Biochemist: The target is a TonB-dependent receptor plug domain-containing protein from Polynucleobacter, with this sequence: MLIKRSYLPLCLFFALPPLLAQGAEPLQFDCHRTERGYSEDYVLVVVPASKTQLKPKVYVDGRDLDQSDAGGHQEVKSVVVTSPSILIAIDAKFDPETVEGVFYSAGTAATQITLNRTNGVLKKIETIKGGILGATVGEGTKTYEEQCSPSKLN

The starting design is an 86-residue minibinder: SDEELRKELREKIKKMDPDEVKDFIRELIKESPTPKPVILFAIMVAAVVNGADPDIVRELLKESGNPNPEKLFKRIISLRDWYRKR

Predicted starting complex, target first:
């Protein structure tokens, strides 16, 4: 009689916590960036790869960063989540296009994001080569620093 | 060169408040000769990337005499979205 009562509750409690703590849980952050004359709050959601989600996902204000439009394609190449940090690599490619009679070659934008989970500092290293973005916002490598804090997933 | 001019104007726009950007671009459109379309396009993209109100850019495209301002406006905004919201 004592054995049935003790085993049933304890087995259920011990089995649940390990399964719930398994990686691949989405992580959410409230982030703030400031530029001259402009500031922006946004929500970053990071979903690492797992057995049930083979491709990592990153969302900004609910927008999937794996995206395409008429002129290009962006892909999240990797997401690495560790206790102190989150590393995100994003590649974008822009097709050649003509706008107002001006030809723009193919181009690329590569973004490396490092989020320090201990202090909330998010660093972006962005390299733009050629294409319509290179001609408009400029080529080269730029570094940005933002502040993020973890928040409840909604 | 056009590349050097785009770079100089882009850097100037980054230092302006968004409200100043409107008057700056309007003056450029009215210059004689008016800057090349490639210059004005790059400057308008730089403006929205740095926080200028999109409606200002739409009006400036009409003032510049663009034959299809809505089509160009949509492309400018899509470039801003690609750049800022990545």
């Amino acid at each position: 009689m004592l054995i049935k009562r003790s085993y049933l509750p304890l087995c259920l409690f011990f089995a649940l916590p390990p399964l719930l703590a398994q990686g691949a849980e989405p992580l959410q952050f409230d982030c703030h960036r400031t530029e001259r004359g402009y500031s922006e709050d946004y929500v970053l959601v990071v979903v690492p790869a797992s057995k049930t989600q083979l491709k990592p996902k990153v969302y900004v204000d609910g927008r999937d960063l794996d995206q395409s439009d008429a002129g290009g394609h962006q892909e999240v190449k990797s997401v690495v989540v560790t206790s102190p940090s989150i590393l995100i690599a994003i590649d974008a490619k822009f097709d050649p296009e003509t706008v107002e009679g001006v030809f723009y070659s193919a181009g690329t934008a590569a973004t490396q994001i490092t989020l320090n989970r201990t202090n909330g500092v998010l660093k972006k290293i962005e390299t733009i080569k050629g294409g319509i973005l290179g001609a408009t916002v400029g080529e080269g490598t730029k570094t940005y620093e933002e502040q993020c804090s973890p928040s409840k997933l909604n | 060169s056009d590349e050097e001019l785009r770079k100089e104007l882009r850097e100037k726009i980054k230092k302006m408040d968004p409200d100043e950007v409107k008057d700056f671009i309007r003056e450029l459109i009215k210059e004689s000769p008016t800057p090349k379309p490639v210059i004005l396009f790059a400057i308008m993209v730089a403006a929205v990337v740095n926080g200028a109100d999109p409606d200002i850019v739409r009006e400036l495209l009409k003032e510049s005499g663009n034959p299809n301002p809505e089509k160009l406006f949509k492309r400018i905004i899509s470039l801003r979205d690609w750049y800022r919201k990545r």

How does it sit?

Structural biologist: Binder helices 1, 3 and 5 gather around the target's short helix spanning I132 to V137. Helix 5 also reaches the target's acidic D69, E97 and E100, and the binder's tail lies against its strands. All structures and binding effects here are computed predictions, not experimental measurements.

Biochemist: The first mutant changes binder K to P at position 14 and L to F at 79. K14 sits near the target's like-charged K142, and L79 packs against its I132.

Structural biologist: The pair is predicted to be neutral, so the start remains the parent. P14 grazes target R36 and F79 reaches L133 as well as I132, but the binder shifts, losing contact with G37 and V102.

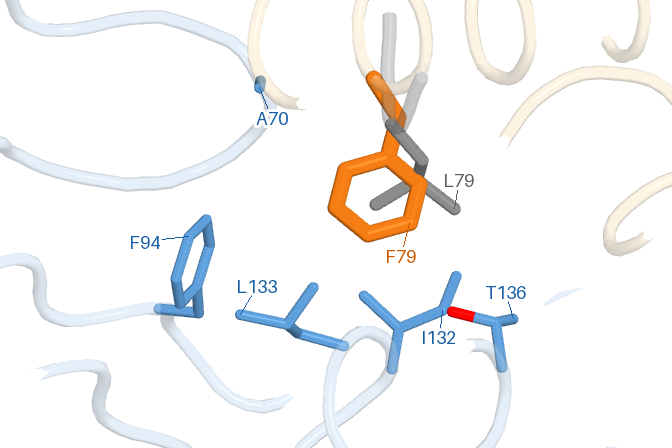
L to F at 79 near target I132 and L133, with the old side chain gray, the new one orange and target residues blue. In every panel, a dashed line is a polar contact in that particular model; the text follows the consensus of the predictions, so the two can differ.

Biochemist: What about R to K at position 6 with A to S at 42? R6 only brushes target A135, while A42 rests on T136.

Structural biologist: This mutant is predicted to bind better and becomes the parent. K6 hydrogen-bonds to the backbone of A135, and S42 to that of T136. Both plausibly satisfy exposed backbone groups on the target helix, though I can't divide the credit. Binder S78 also gains a hydrogen bond to target D69.

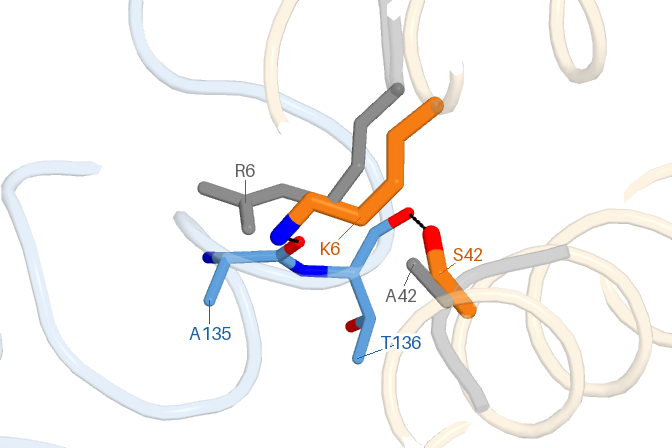
R to K at 6 and A to S at 42, beside target A135 and T136.

Biochemist: Next are L to V at position 72, which touches target E100, and L to F at 79, which now touches I132 and L133.

Structural biologist: Together they are predicted to be strongly deleterious. V72 still meets E100, but F79 keeps only I132, and binder R75 and S78 both let go of target D69. Helix 5 may be seated less well.

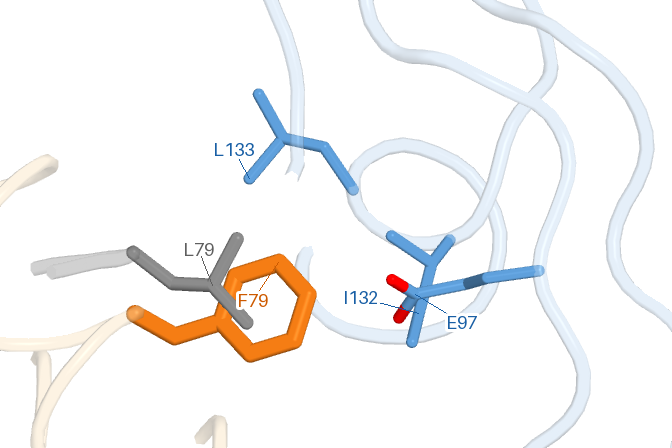
L to F at 79, with target E97, I132 and L133.

Biochemist: And R to K at position 10 with S to D at 42? Both original residues bond to target T136's backbone, and R10 also lies against T136 and V137.

Structural biologist: That mutant is predicted to bind worse. K10 keeps the bond without the packing, D42 hardly reaches the target, and K6 loses its bond to A135. Aspartate normally can't donate a hydrogen bond as serine does, which may contribute.

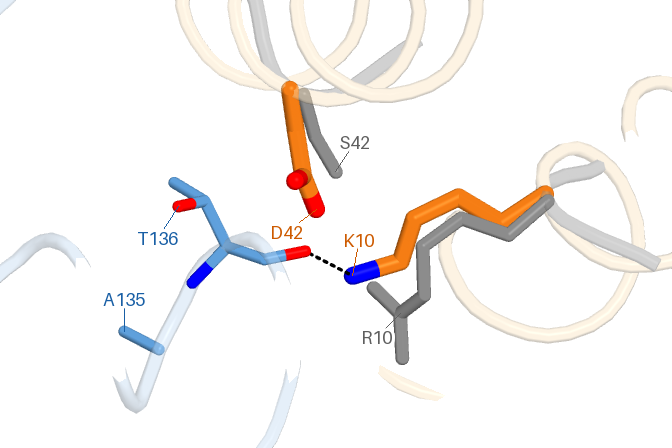
R to K at 10 and S to D at 42 near target A135 and T136, with the old binder overlaid on the new pose.

Biochemist: Suppose we change only L to W at position 79, against target I132 and L133.

Structural biologist: It is predicted to bind much worse. W79 adds packing on F94 and a hydrogen bond to E97, yet binder R75 and S78 lose D69. The bulky ring probably disturbs that polar network.

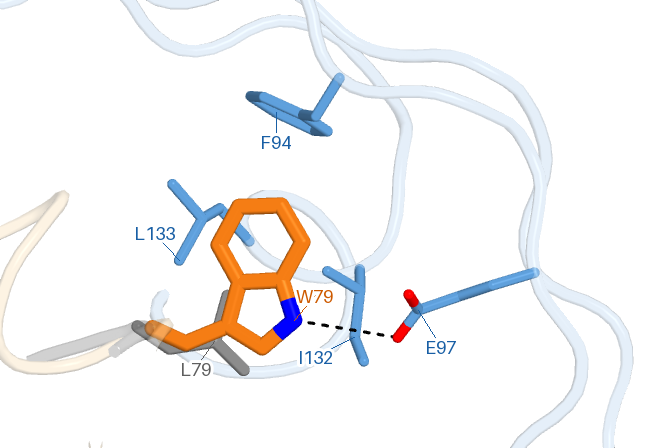
L to W at 79, among target F94, E97, I132 and L133.

Biochemist: And L to F at position 79 alone, at that same hydrophobic patch?

Structural biologist: This too is predicted to be strongly deleterious. F79 loses L133, R75 loses D69, and R10 and S42 lose their bonds to target T136. This parent seems to accommodate rings poorly here. The earlier neutral result came with a different parent, a second edit and a shifted pose.

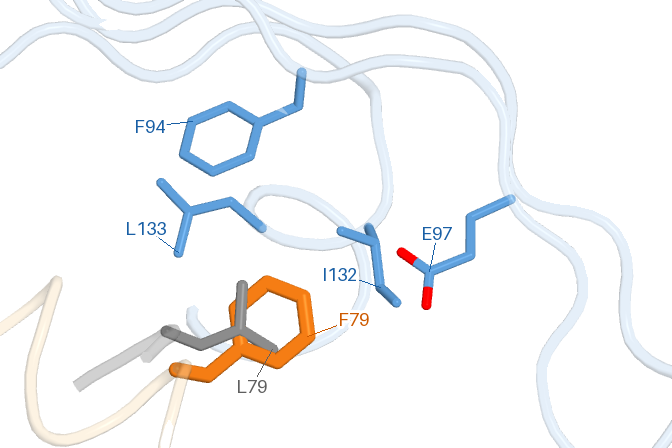
L to F at 79, with target F94, E97, I132 and L133.

Biochemist: Now F to V at position 41 and S to A at 42. F41 nestles among target V99, Y104, I132 and T136, and S42 bonds to T136's backbone.

Structural biologist: The combination is predicted to be neutral, and the parent stays. V41 merely skims A135, and A42 has no stable contact. The binder repositions, bringing its M44 onto I132 and R10 onto G138, which may compensate.

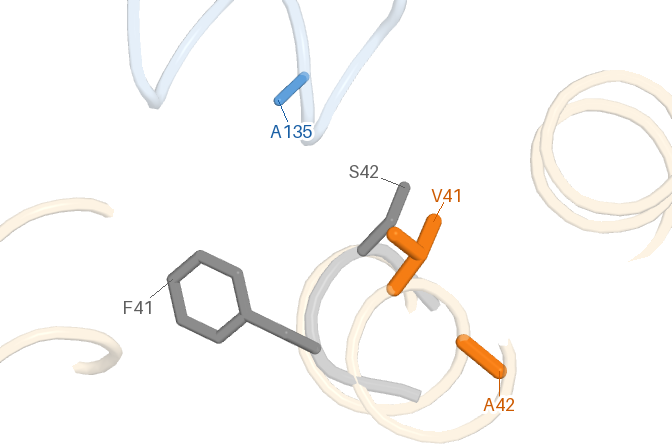
F to V at 41 and S to A at 42 near target A135, with the old binder overlaid on the new pose.

Biochemist: What about N to D at position 50, which only just reaches target E35 and Y38?

Structural biologist: It is predicted to bind about as well as the parent, so it isn't kept. D50 sits near the like-charged E35, but this peripheral site may be exposed enough to tolerate that.

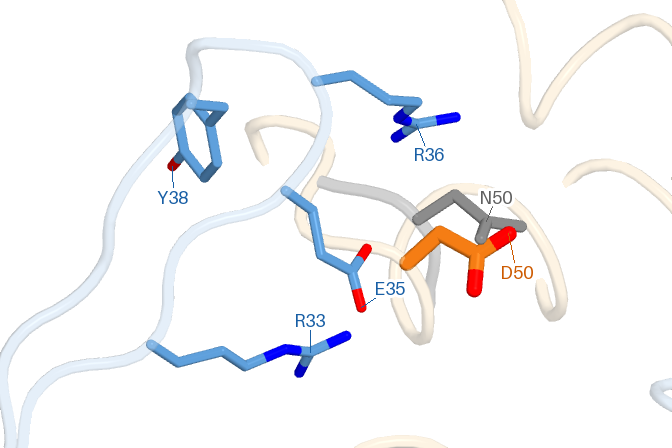
N to D at 50, near target E35 and Y38.

Biochemist: Take M to F at position 16 and R to E at 86. M16 lightly touches target R36, and R86 now only brushes V60 and K124.

Structural biologist: These are predicted to be neutral and aren't carried forward. F16's backbone bonds to R36. E86 forms salt bridges with R33 and K124 but also approaches E40 and E146, so attraction and repulsion may cancel.

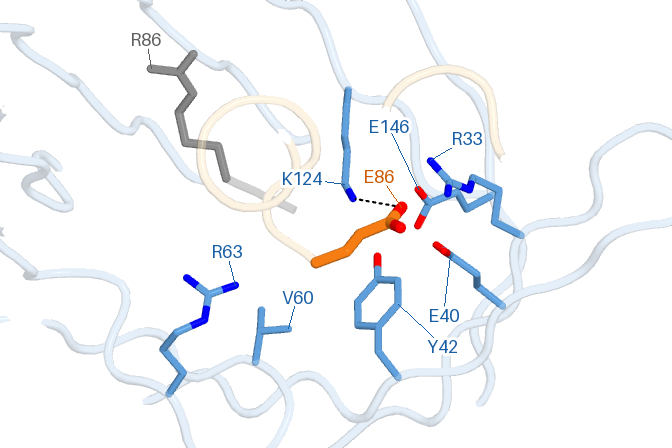
R to E at 86 near target R33, E40, K124 and E146, with the old binder overlaid on the new pose.

Biochemist: What happens with R to A at position 75? The arginine forms salt bridges with target D69 and E97.

Structural biologist: The mutant is predicted to bind far worse. A75 loses both bridges and scarcely reaches V99, while binder W82 slips off D69 and G72. As a lone edit, this points to R75 as an anchor.

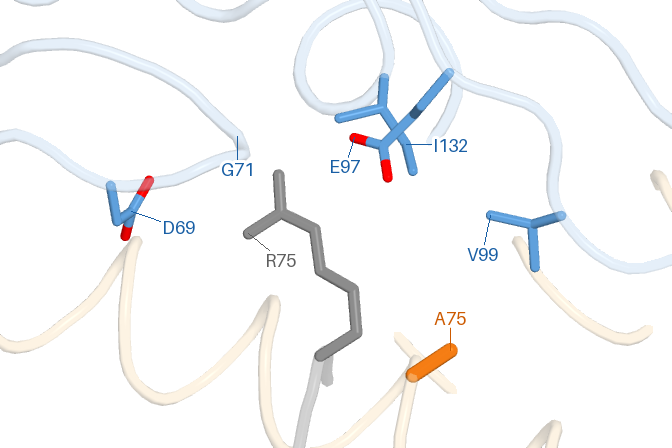
R to A at 75, with target D69, E97 and V99.

Biochemist: Then V to N at position 45 and K to T at 85? V45 rests on target T136, and K85 grazes V60, R63 and L65.

Structural biologist: The pair is predicted to be deleterious. N45 still touches T136 and T85 settles against L65, but binder R10 loses its hold on T136. A polar amide may suit that spot less than valine, though either edit could be responsible.

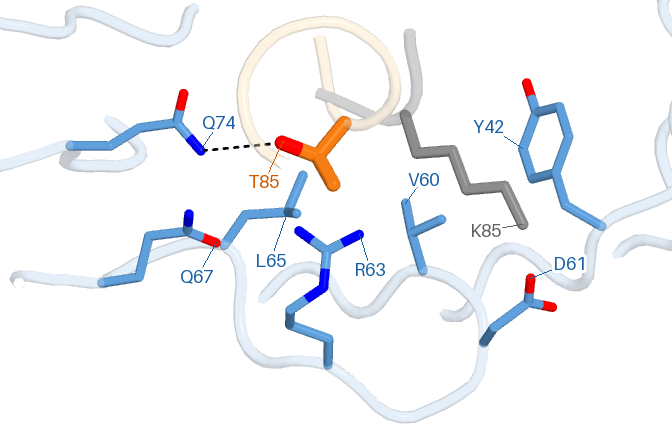
K to T at 85, near target V60, R63 and L65.

Biochemist: Consider F to H at position 41 and R to H at 75. F41 occupies the target's V99, Y104, I132 and T136 patch, and R75 bridges D69 and E97.

Structural biologist: That is predicted to bind much worse. H41 hydrogen-bonds to Y104 but gives up I132 and T136. H75 lies against V99 and I132 without salt bridges, probably because histidine is shorter and mostly uncharged.

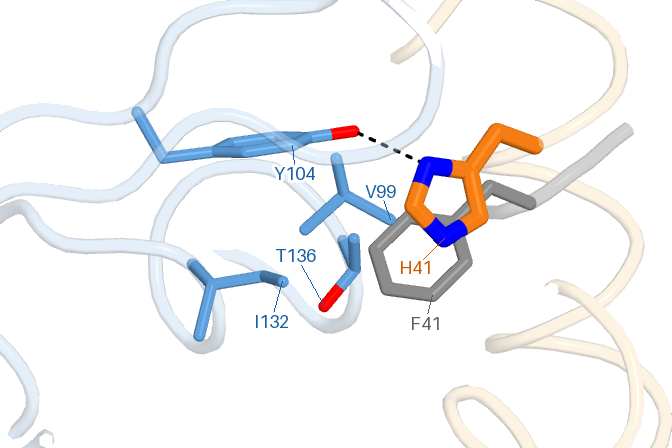
F to H at 41, with target V99, Y104, I132 and T136.

Biochemist: How about R to L at position 10, on target T136 and V137, with R to K at 75, between D69 and E97?

Structural biologist: The mutant is predicted to be strongly deleterious. L10 hardly meets T136, and K75 bridges E97 but not D69. Arginine's broad guanidinium may be needed to span both acids, although the edit at 10 confounds the comparison.

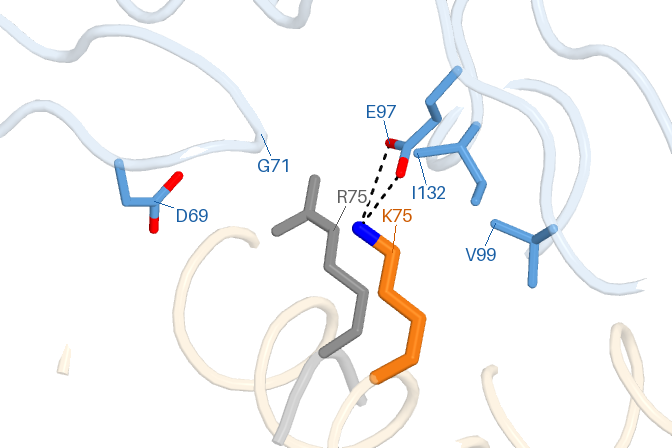
R to K at 75, with target D69, E97 and V99.

Biochemist: And L to I at position 72, against target E100?

Structural biologist: This edit is predicted to be beneficial and gives us a new parent. I72 touches the same residue, while binder K85 gains a salt bridge with target E126. The local contacts don't explain the gain.

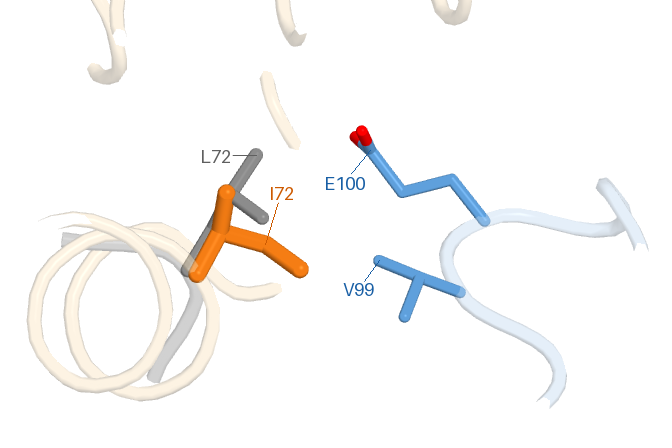
L to I at 72, beside target V99 and E100.

Biochemist: Now A to L at position 52 and W to M at 82. A52 has no consistent target contact, while W82 covers target Q67, D69, G72, H73, A92 and F94.

Structural biologist: This mutant is predicted to bind better and becomes the parent. L52 stays off the target, and M82 fits against Q67, Q74 and F94. Binder R84 trades its bridge with E40 for one with E35, and engages E126 and Y144. Flexible methionine may let the tail settle, but neither edit is isolated.

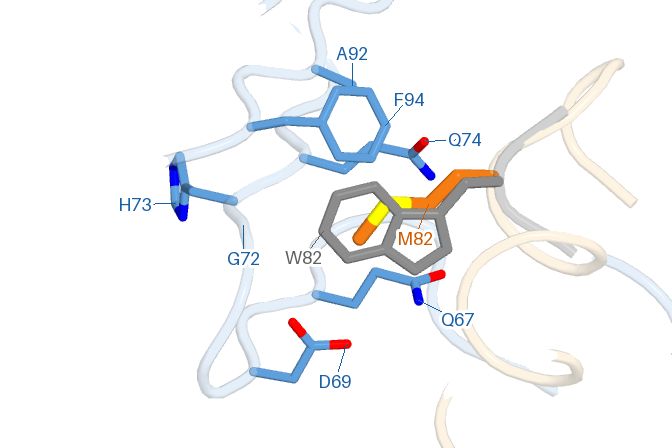
W to M at 82, among target Q67, Q74 and F94.

Biochemist: What of V to S at position 38, which touches target V102, and N to R at 50, which skims Y38?

Structural biologist: They are predicted to be neutral, so the parent stands. S38 still meets V102, and R50 bridges E35 and hydrogen-bonds to R33 and Y38. Neither charge at 50 brings an evident gain.

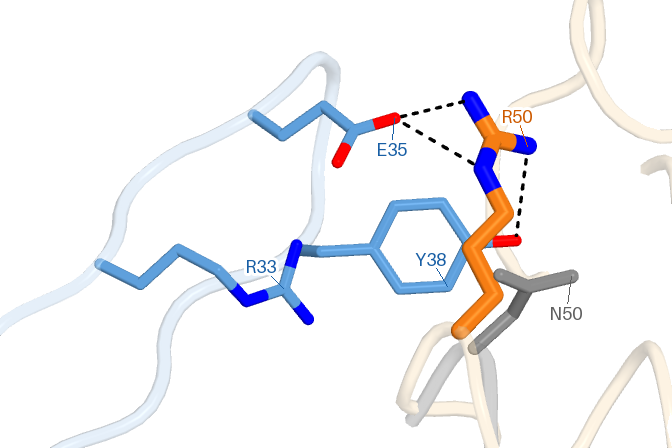
N to R at 50, with target R33, E35 and Y38.

Biochemist: Which design is best overall?

Structural biologist: The one carrying K6, S42, L52, I72 and M82. It is predicted to bind far better than the start, with a confidently modelled interface: SDEELKKELREKIKKMDPDEVKDFIRELIKESPTPKPVILFSIMVAAVVNGLDPDIVRELLKESGNPNPEKIFKRIISLRDMYRKR

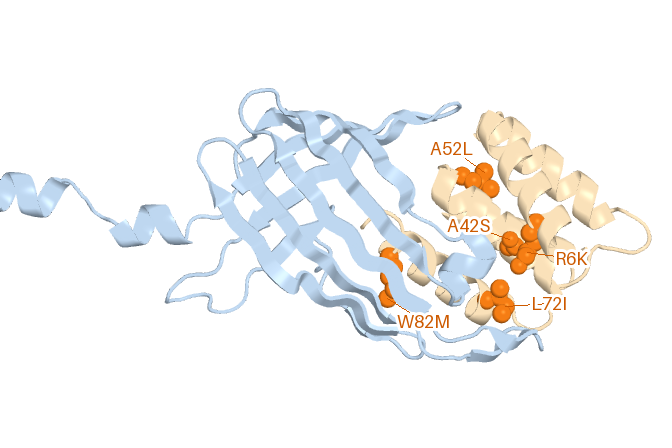
The final complex, with the target pale blue, the binder pale orange and side chains that differ from the start as orange spheres.

Biochemist: So what does this target want from a binder?

Structural biologist: Above all, the predictions favor arginine at binder position 75, spanning target D69 and E97. Every mutant predicted to bind much worse loses the D69 bridge. Nearby, they favor leucine at 79 against I132 and isoleucine at 72 against E100.

Along the target helix, they favor the donors K6 and S42 for the backbone of A135 and T136, with R10 and V45 packing alongside, though that evidence comes from paired edits. Methionine at 82 suits the Q67, Q74 and F94 surface, also with a partner edit, and the basic tail meets E35, E40, E126 and E146. F41 covers a hydrophobic patch, but a shifted pose can manage without it.

The predictions argue against replacing R75, putting aromatic rings at 79, or assuming that extra contacts at the rim, as at 50 and 86, will help.